Side-chain changes in a nanobody designed against a tail terminator protein

The starting design is a nanobody (VHH) of 115 residues, and it has no reliably predicted position on its target, a tail terminator protein. Every structure here is computed and every binding outcome is inferred from those structures, with nothing measured.

Target sequence: MSSTLIVYPYTPLLARDHLRQHLPLFELGEGVTVSTKPLPGADEERPLPYVRVSSDGGTRTAGLAATDELRLNIWHTDEGLAAELANLVEAIILAGPWPSGIRSITPRARPASPIPDPDTGDPMVVLGVTAAPKPRNL

Starting binder sequence: EVQLVESGGGLVQTGDSLRLSCAASGSIISTNAMAWFRQAPGKQRELVARVNSRGKANYADFAKVRFTISRDTAKQTVYLQMSSLRPEDTAVYYCAVGQGRTLYWGQGTQVTVSS

Residues are numbered sequentially along each chain, not by an antibody scheme. CDR1, CDR2 and CDR3 are the binder's variable loops, and each trial mutates the best design so far, called the baseline.

The first trial puts arginine in place of Gln99 and isoleucine in place of Leu103, both in the binder's CDR3. Without a settled pose, neither original residue has assignable contacts. The predicted verdict on this variant is beneficial. The binder now takes a defined position, with Ile103 resting against target His22, Leu25 and Phe26, while Arg99 only grazes Phe26. Isoleucine plausibly suits this largely nonpolar patch, although the effects of the two mutations cannot be separated. Both enter the baseline.

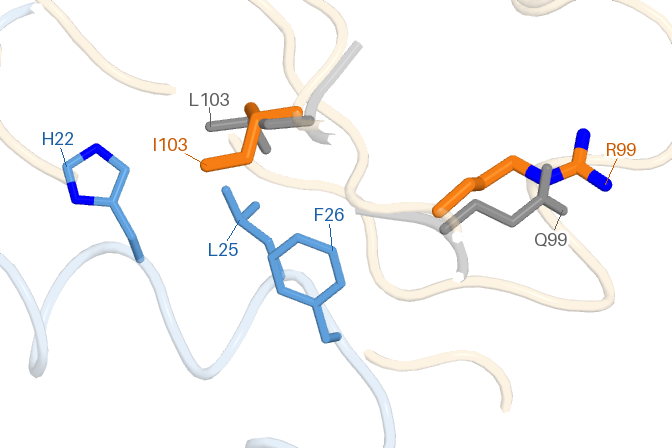
Arginine in place of Gln99 and isoleucine in place of Leu103, with old side chains in gray, new ones in orange, and target His22, Leu25 and Phe26 in blue. In every panel, a dashed line is a polar contact in that particular model; only those that persist from model to model count as bonds in the text.

The second trial places phenylalanine at both Arg101 and Ile103 in CDR3. Arg101 lies against target Ala91, and Ile103 covers target His22, Leu25 and Phe26. Against the target, this variant is predicted to perform worse than the baseline. It no longer docks in a dependable way and is set aside. A rigid ring may be too bulky for the space isoleucine fills, but either mutation could be responsible.

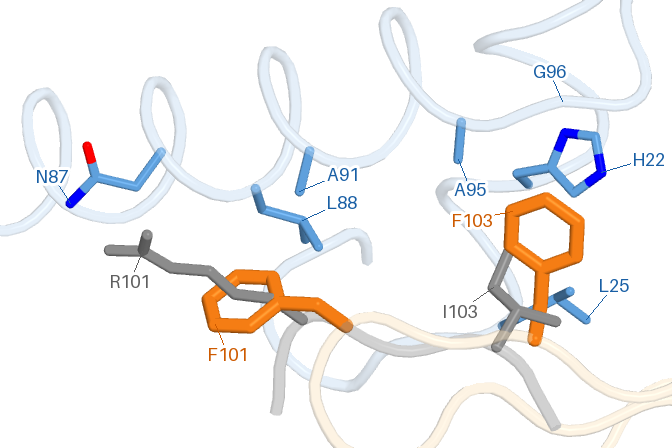
Phenylalanine in place of Arg101 and Ile103, with target residues including His22, Leu25, Leu88 and Ala91.

The third trial tests tyrosine in place of Arg101, the binder residue touching target Ala91. Of the two, the baseline and the tyrosine variant, the better predicted binder is the variant, by a wide margin. Tyr101 packs against Asn87, Leu88 and Ala91 on a target helix and forms a hydrogen bond to target Glu84. The backbone of binder Ala33 also gains a hydrogen bond to target Glu27. The ring probably covers the helix better than a flexible, charged arginine does, while still offering a polar group. Tyr101 is carried forward.

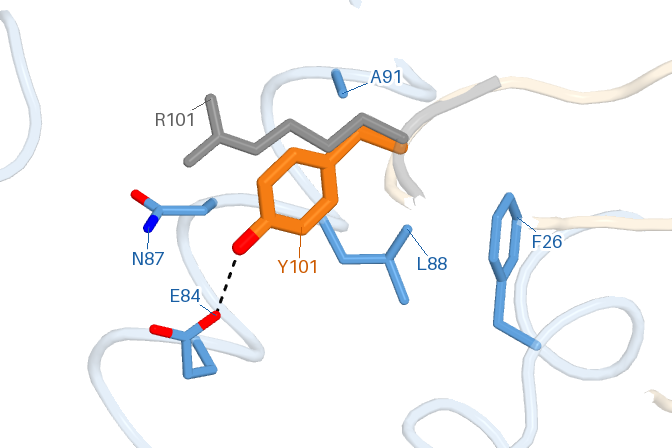
Tyrosine in place of Arg101, with target Phe26, Glu84, Asn87, Leu88 and Ala91.

The fourth trial introduces tyrosine in place of Gly98 and methionine in place of Thr102, both in CDR3. Gly98 shares a main-chain hydrogen bond with target Leu25, and Thr102 brushes target Phe26. With these mutations, the predicted affinity falls sharply. No reliable pose remains, and the baseline stands. Glycine has no side chain, which may be what lets the two backbones approach, though the methionine could also contribute to the loss.

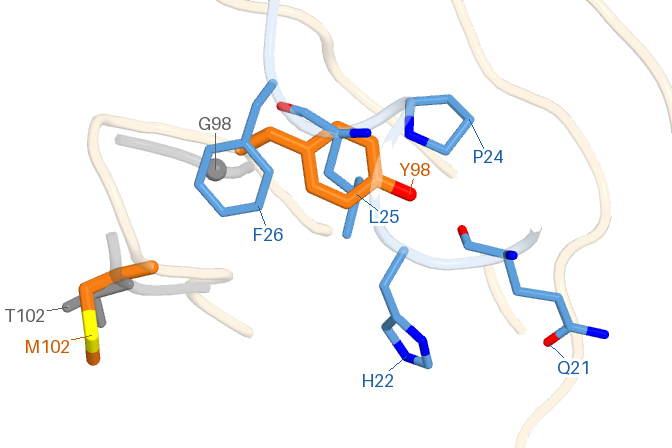
Tyrosine in place of Gly98 and methionine in place of Thr102, laid onto the earlier pose near target His22, Leu25 and Phe26.

The fifth trial has leucine in place of Asn32 in CDR1 and proline in place of Ser53 in CDR2. Asn32 makes slight contact with target Glu27, to which Ser53 hydrogen-bonds through both backbone and side chain. If the binder takes on this pair, its predicted engagement with the target is impaired. Neither new residue keeps a steady contact. Glu27 also loses its hydrogen bond with binder Ala33 and its salt bridge with binder Arg54, and Tyr101 comes off target Ala91. Proline has neither an amide hydrogen nor a hydroxyl to offer a carboxylate, which may explain the damage. Both mutations are dropped.

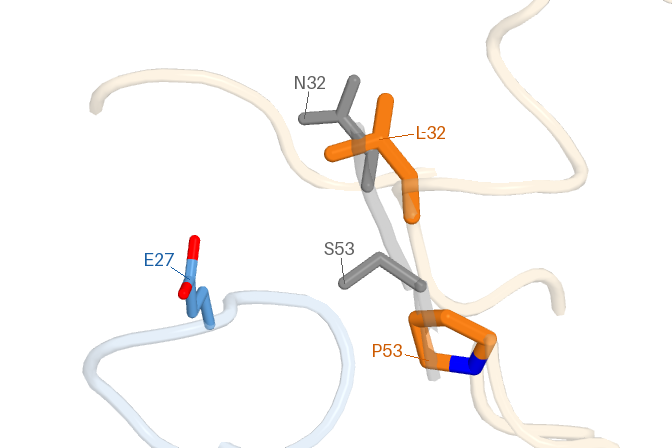
Leucine in place of Asn32 and proline in place of Ser53, with target Glu27.

The sixth trial puts asparagine in place of Gly98, whose backbone bonds to that of target Leu25. With this mutation, the binder is expected to rank far below the baseline. Its position on the target becomes uncertain, so glycine stays. Because this mutation is made alone, it suggests that even a modest side chain crowds the interface here, or that the loop needs a backbone shape favored by glycine.

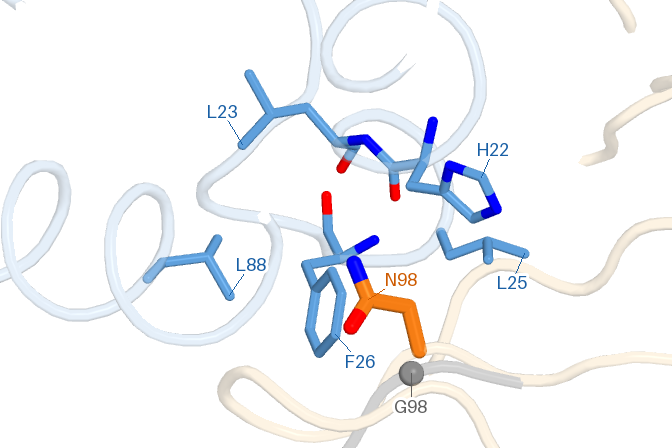
Asparagine in place of Gly98, laid onto the earlier pose with target His22, Leu23, Leu25, Phe26 and Leu88.

The seventh trial combines arginine in place of Tyr101 with proline in place of Ile103. The tyrosine contacts target Glu84, Asn87, Leu88 and Ala91, and the isoleucine contacts target His22, Leu25 and Phe26. The computed verdict is strongly detrimental. The variant finds no convincing pose and is discarded. It probably suffers from losing both main packing side chains of CDR3, and proline may distort the backbone as well.

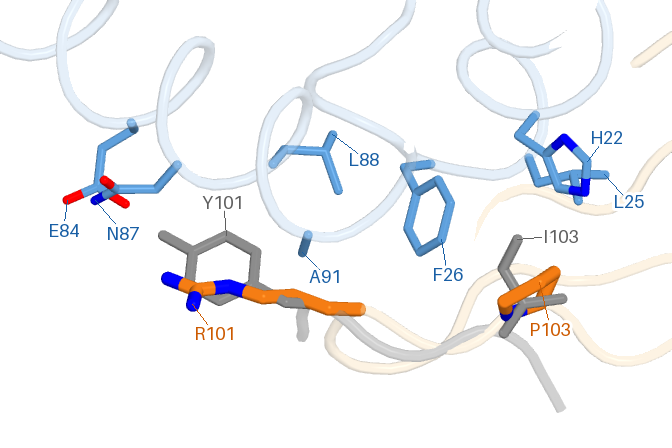
Arginine in place of Tyr101 and proline in place of Ile103, with target residues including His22, Leu25, Glu84 and Leu88.

The eighth trial tests valine in place of Gly100, a CDR3 residue in glancing contact with target Phe26 and Leu88. Against the target, the valine variant is modelled as performing worse than the baseline. Valine makes the same marginal contacts, while binder Ala33 loses its backbone hydrogen bond to target Glu27. A side chain that branches next to the backbone may strain the loop without adding useful packing. Gly100 is retained.

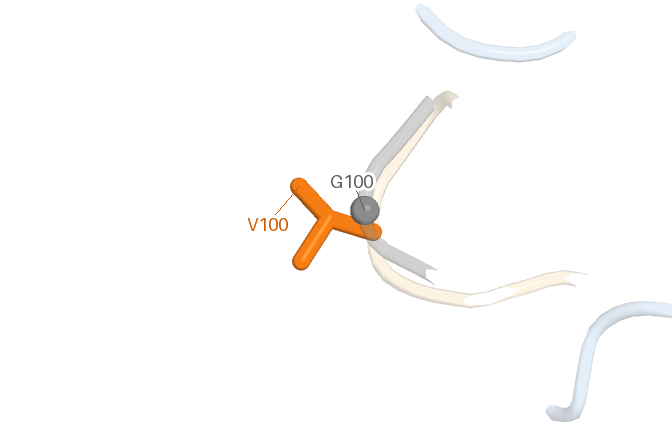
Valine in place of Gly100, with no target residue close enough to be drawn.

The ninth trial uses isoleucine in place of Thr102 and threonine in place of Ile103. Thr102 skims target Phe26, and Ile103 sits on target His22, Leu25 and Phe26. Of the two designs, the baseline is by far the better predicted binder, and it is kept. Ile102 still only skims Phe26. Thr103 holds Leu25 and Phe26 but loses His22, as does binder Phe37. The smaller, more polar threonine probably covers this patch poorly, although its effect is not isolated.

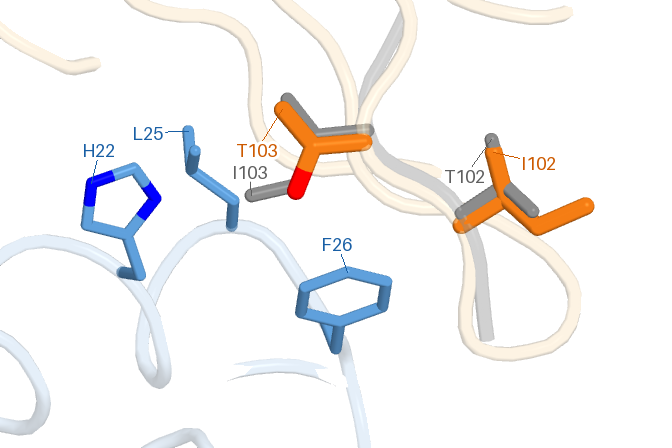
Isoleucine in place of Thr102 and threonine in place of Ile103, with target His22, Leu25 and Phe26.

The tenth trial pairs tryptophan in place of Arg50, in CDR2, with tyrosine in place of Gly98. Arg50 leans on target Pro24, and Gly98 bonds to the backbone of target Leu25. With this pair, the computed affinity falls steeply. The variant cannot be placed with confidence and is not kept. Losing glycine may be enough to explain this, as with asparagine at the same position, so the effect of tryptophan remains unknown.

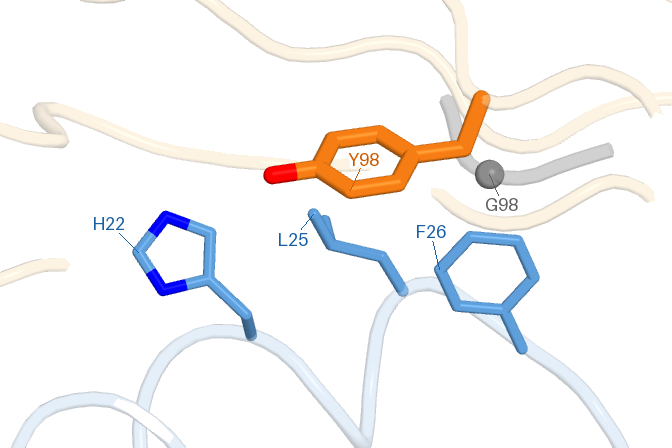
Tyrosine in place of Gly98, with target His22, Leu25 and Phe26.

The eleventh trial has valine in place of Ile29, in CDR1, and arginine in place of Gly100. Ile29 has no lasting target contact, and Gly100 lightly touches target Phe26 and Leu88. If the binder takes on both, its engagement is expected to be roughly preserved. Val29 makes no steady contact either, and Arg100 touches the same residues just as lightly. Binder Gln44 trades a hydrogen bond to the backbone of target Ser100 for packing against that residue. Binder position 100 thus appears to tolerate a flexible side chain better than branched valine. The baseline is unchanged.

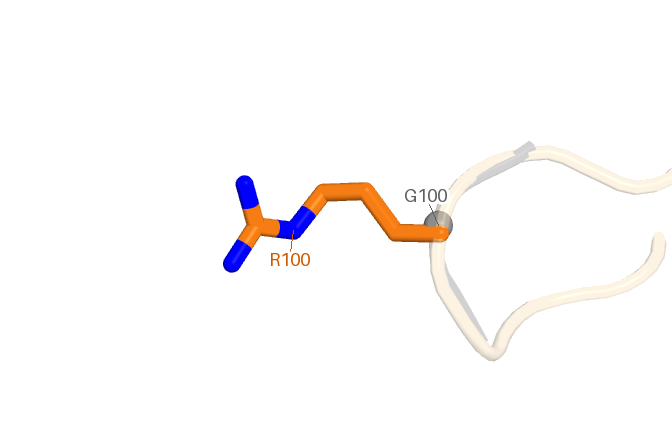
Arginine in place of Gly100, with no target residue near enough to show.

The twelfth trial puts threonine in place of Ala33 in CDR1 and arginine in place of Ser53 in CDR2. Ala33 packs against target Leu25, and both residues hydrogen-bond to target Glu27. With these mutations, the binder is predicted to rank far above the baseline. Thr33 stays on Leu25, and a salt bridge from Arg53 replaces those hydrogen bonds to Glu27. Binder Asn52 and Arg54 lose their polar contacts with target Glu30, and binder Ala96 leaves Leu25. The new charge pair, perhaps with a fuller fit from threonine, seems to outweigh these losses, but neither mutation can be credited alone. Both join the baseline.

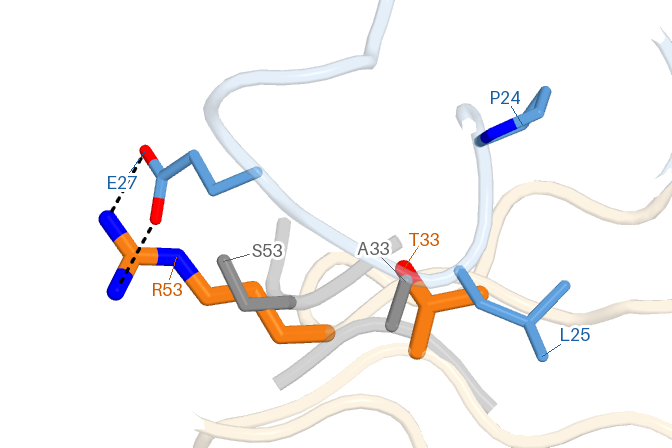
Threonine in place of Ala33 and arginine in place of Ser53, with target Pro24, Leu25 and Glu27.

The thirteenth trial introduces serine in place of Arg50 and valine in place of Gly98. Arg50 rests on target Pro24, and Gly98 now only brushes target Leu25 and Phe26. The predicted verdict is strongly detrimental. Val98 does pack against Leu25 and Phe26, but the pose shifts and Ser50 merely grazes Leu25. Binder Ala35 and Phe37 lose Leu25, and Phe37 also loses target His22. Binder Gln44, Asn52 and Asn58 gain contacts with target Pro97, Glu30 and Pro24, respectively, which apparently do not compensate. Added bulk at position 98 or lost support at position 50 may displace the binder, and neither mutation is kept.

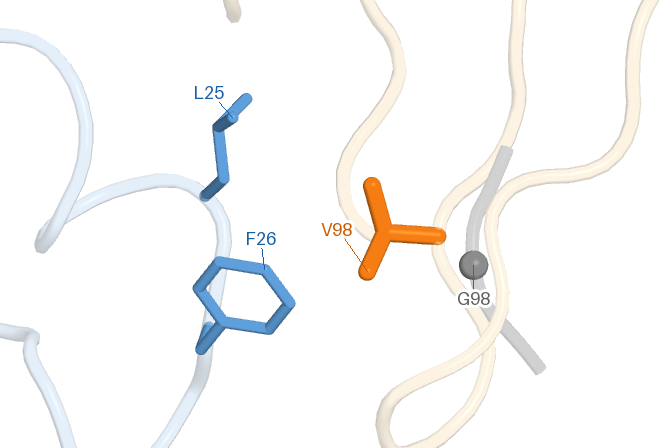
Valine in place of Gly98, with the old binder laid onto the new pose beside target Leu25 and Phe26.

The fourteenth trial tests valine in place of Ile29 alone, at a CDR1 position with no steady target contact. Against the target, the variant is predicted to perform on par with the baseline. Val29 is similarly uninvolved, which fits a conservative change outside the interface. Binder Ala35 loses its packing on target Leu25, without evident cost. Ile29 stays.

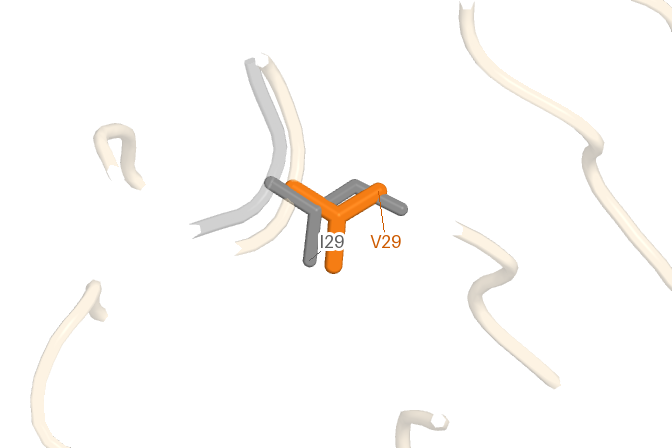
Valine in place of Ile29, with no target residue within drawing range.

The fifteenth trial puts phenylalanine in place of both Thr33, which lies against target Leu25, and Thr102, which just reaches target Phe26. Of the two, baseline and variant, the baseline is expected to bind far better and is retained. The variant has no well-defined pose. A large ring may not fit at position 33, where alanine and threonine both do, though the change at 102 could also be responsible.

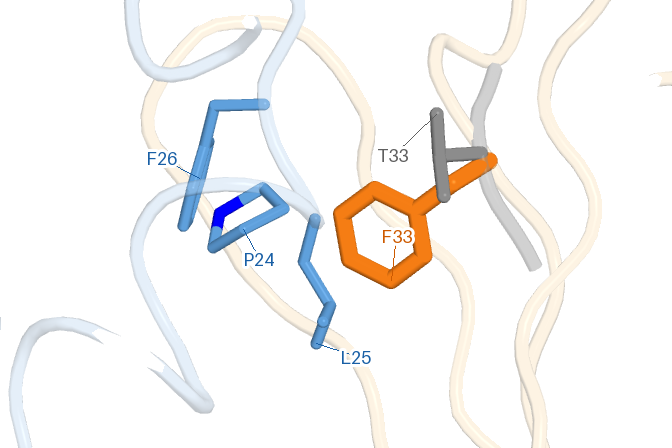
Phenylalanine in place of Thr33, laid onto the earlier pose with target Pro24, Leu25 and Phe26.

The sixteenth trial combines valine in place of Gly100 with isoleucine in place of Thr102. Both old residues touch target Phe26 lightly, and Gly100 also grazes target Leu88. With this pair, the predicted affinity falls greatly. The light contacts persist, and binder Ala35 comes off target Leu25. That same loss is harmless in the fourteenth trial, so the contacts do not explain the result. Strain within CDR3 is one possibility, and the baseline stands.

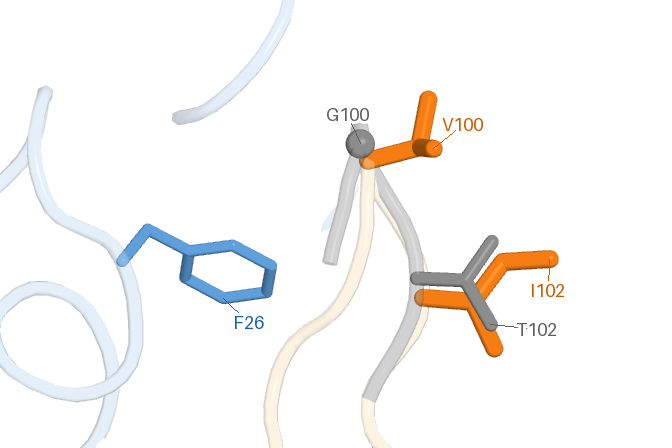
Valine in place of Gly100 and isoleucine in place of Thr102, with target Phe26.

The best design overall comes from the twelfth trial and differs from the start by Thr33, Arg53, Arg99, Tyr101 and Ile103. It is predicted to bind far better than the starting design, and its interface is modelled with confidence.

Final binder sequence: EVQLVESGGGLVQTGDSLRLSCAASGSIISTNTMAWFRQAPGKQRELVARVNRRGKANYADFAKVRFTISRDTAKQTVYLQMSSLRPEDTAVYYCAVGRGYTIYWGQGTQVTVSS

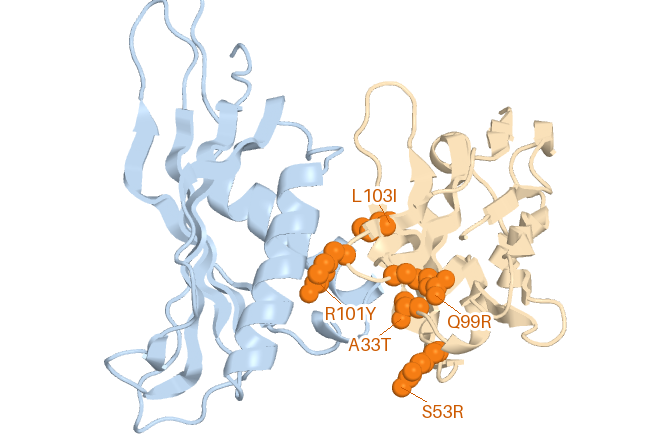
The final complex, with the target in pale blue, the binder in pale orange, and side chains that differ from the start as orange spheres.

The predictions favor a binder that covers the target patch around His22, Leu25 and Phe26 and reaches the helix bearing Asn87 and Leu88. On the binder, isoleucine at 103 serves the patch, together with Phe37 and compact side chains at 33 and 35. Tyrosine at 101 serves the helix and is the only gain isolated by a single mutation. In the final model it keeps its packing on Asn87 and Leu88, though not its earlier bond to Glu84. At the polar edge, the favored design pairs an arginine at 53 with target Glu27. Binder Arg50 rests on target Pro24, while in the framework Leu47 packs against and hydrogen-bonds to target Gln21, and Gln44 engages target Pro99 and Ser100.

The predictions also favor keeping glycine at binder position 98, since every variant that replaces it fares far worse, and they disfavor valine at 100. On the weaker evidence of paired mutations, they argue against proline at 53, phenylalanine at 33, larger hydrophobic residues at 102, and phenylalanine, proline or threonine at 103.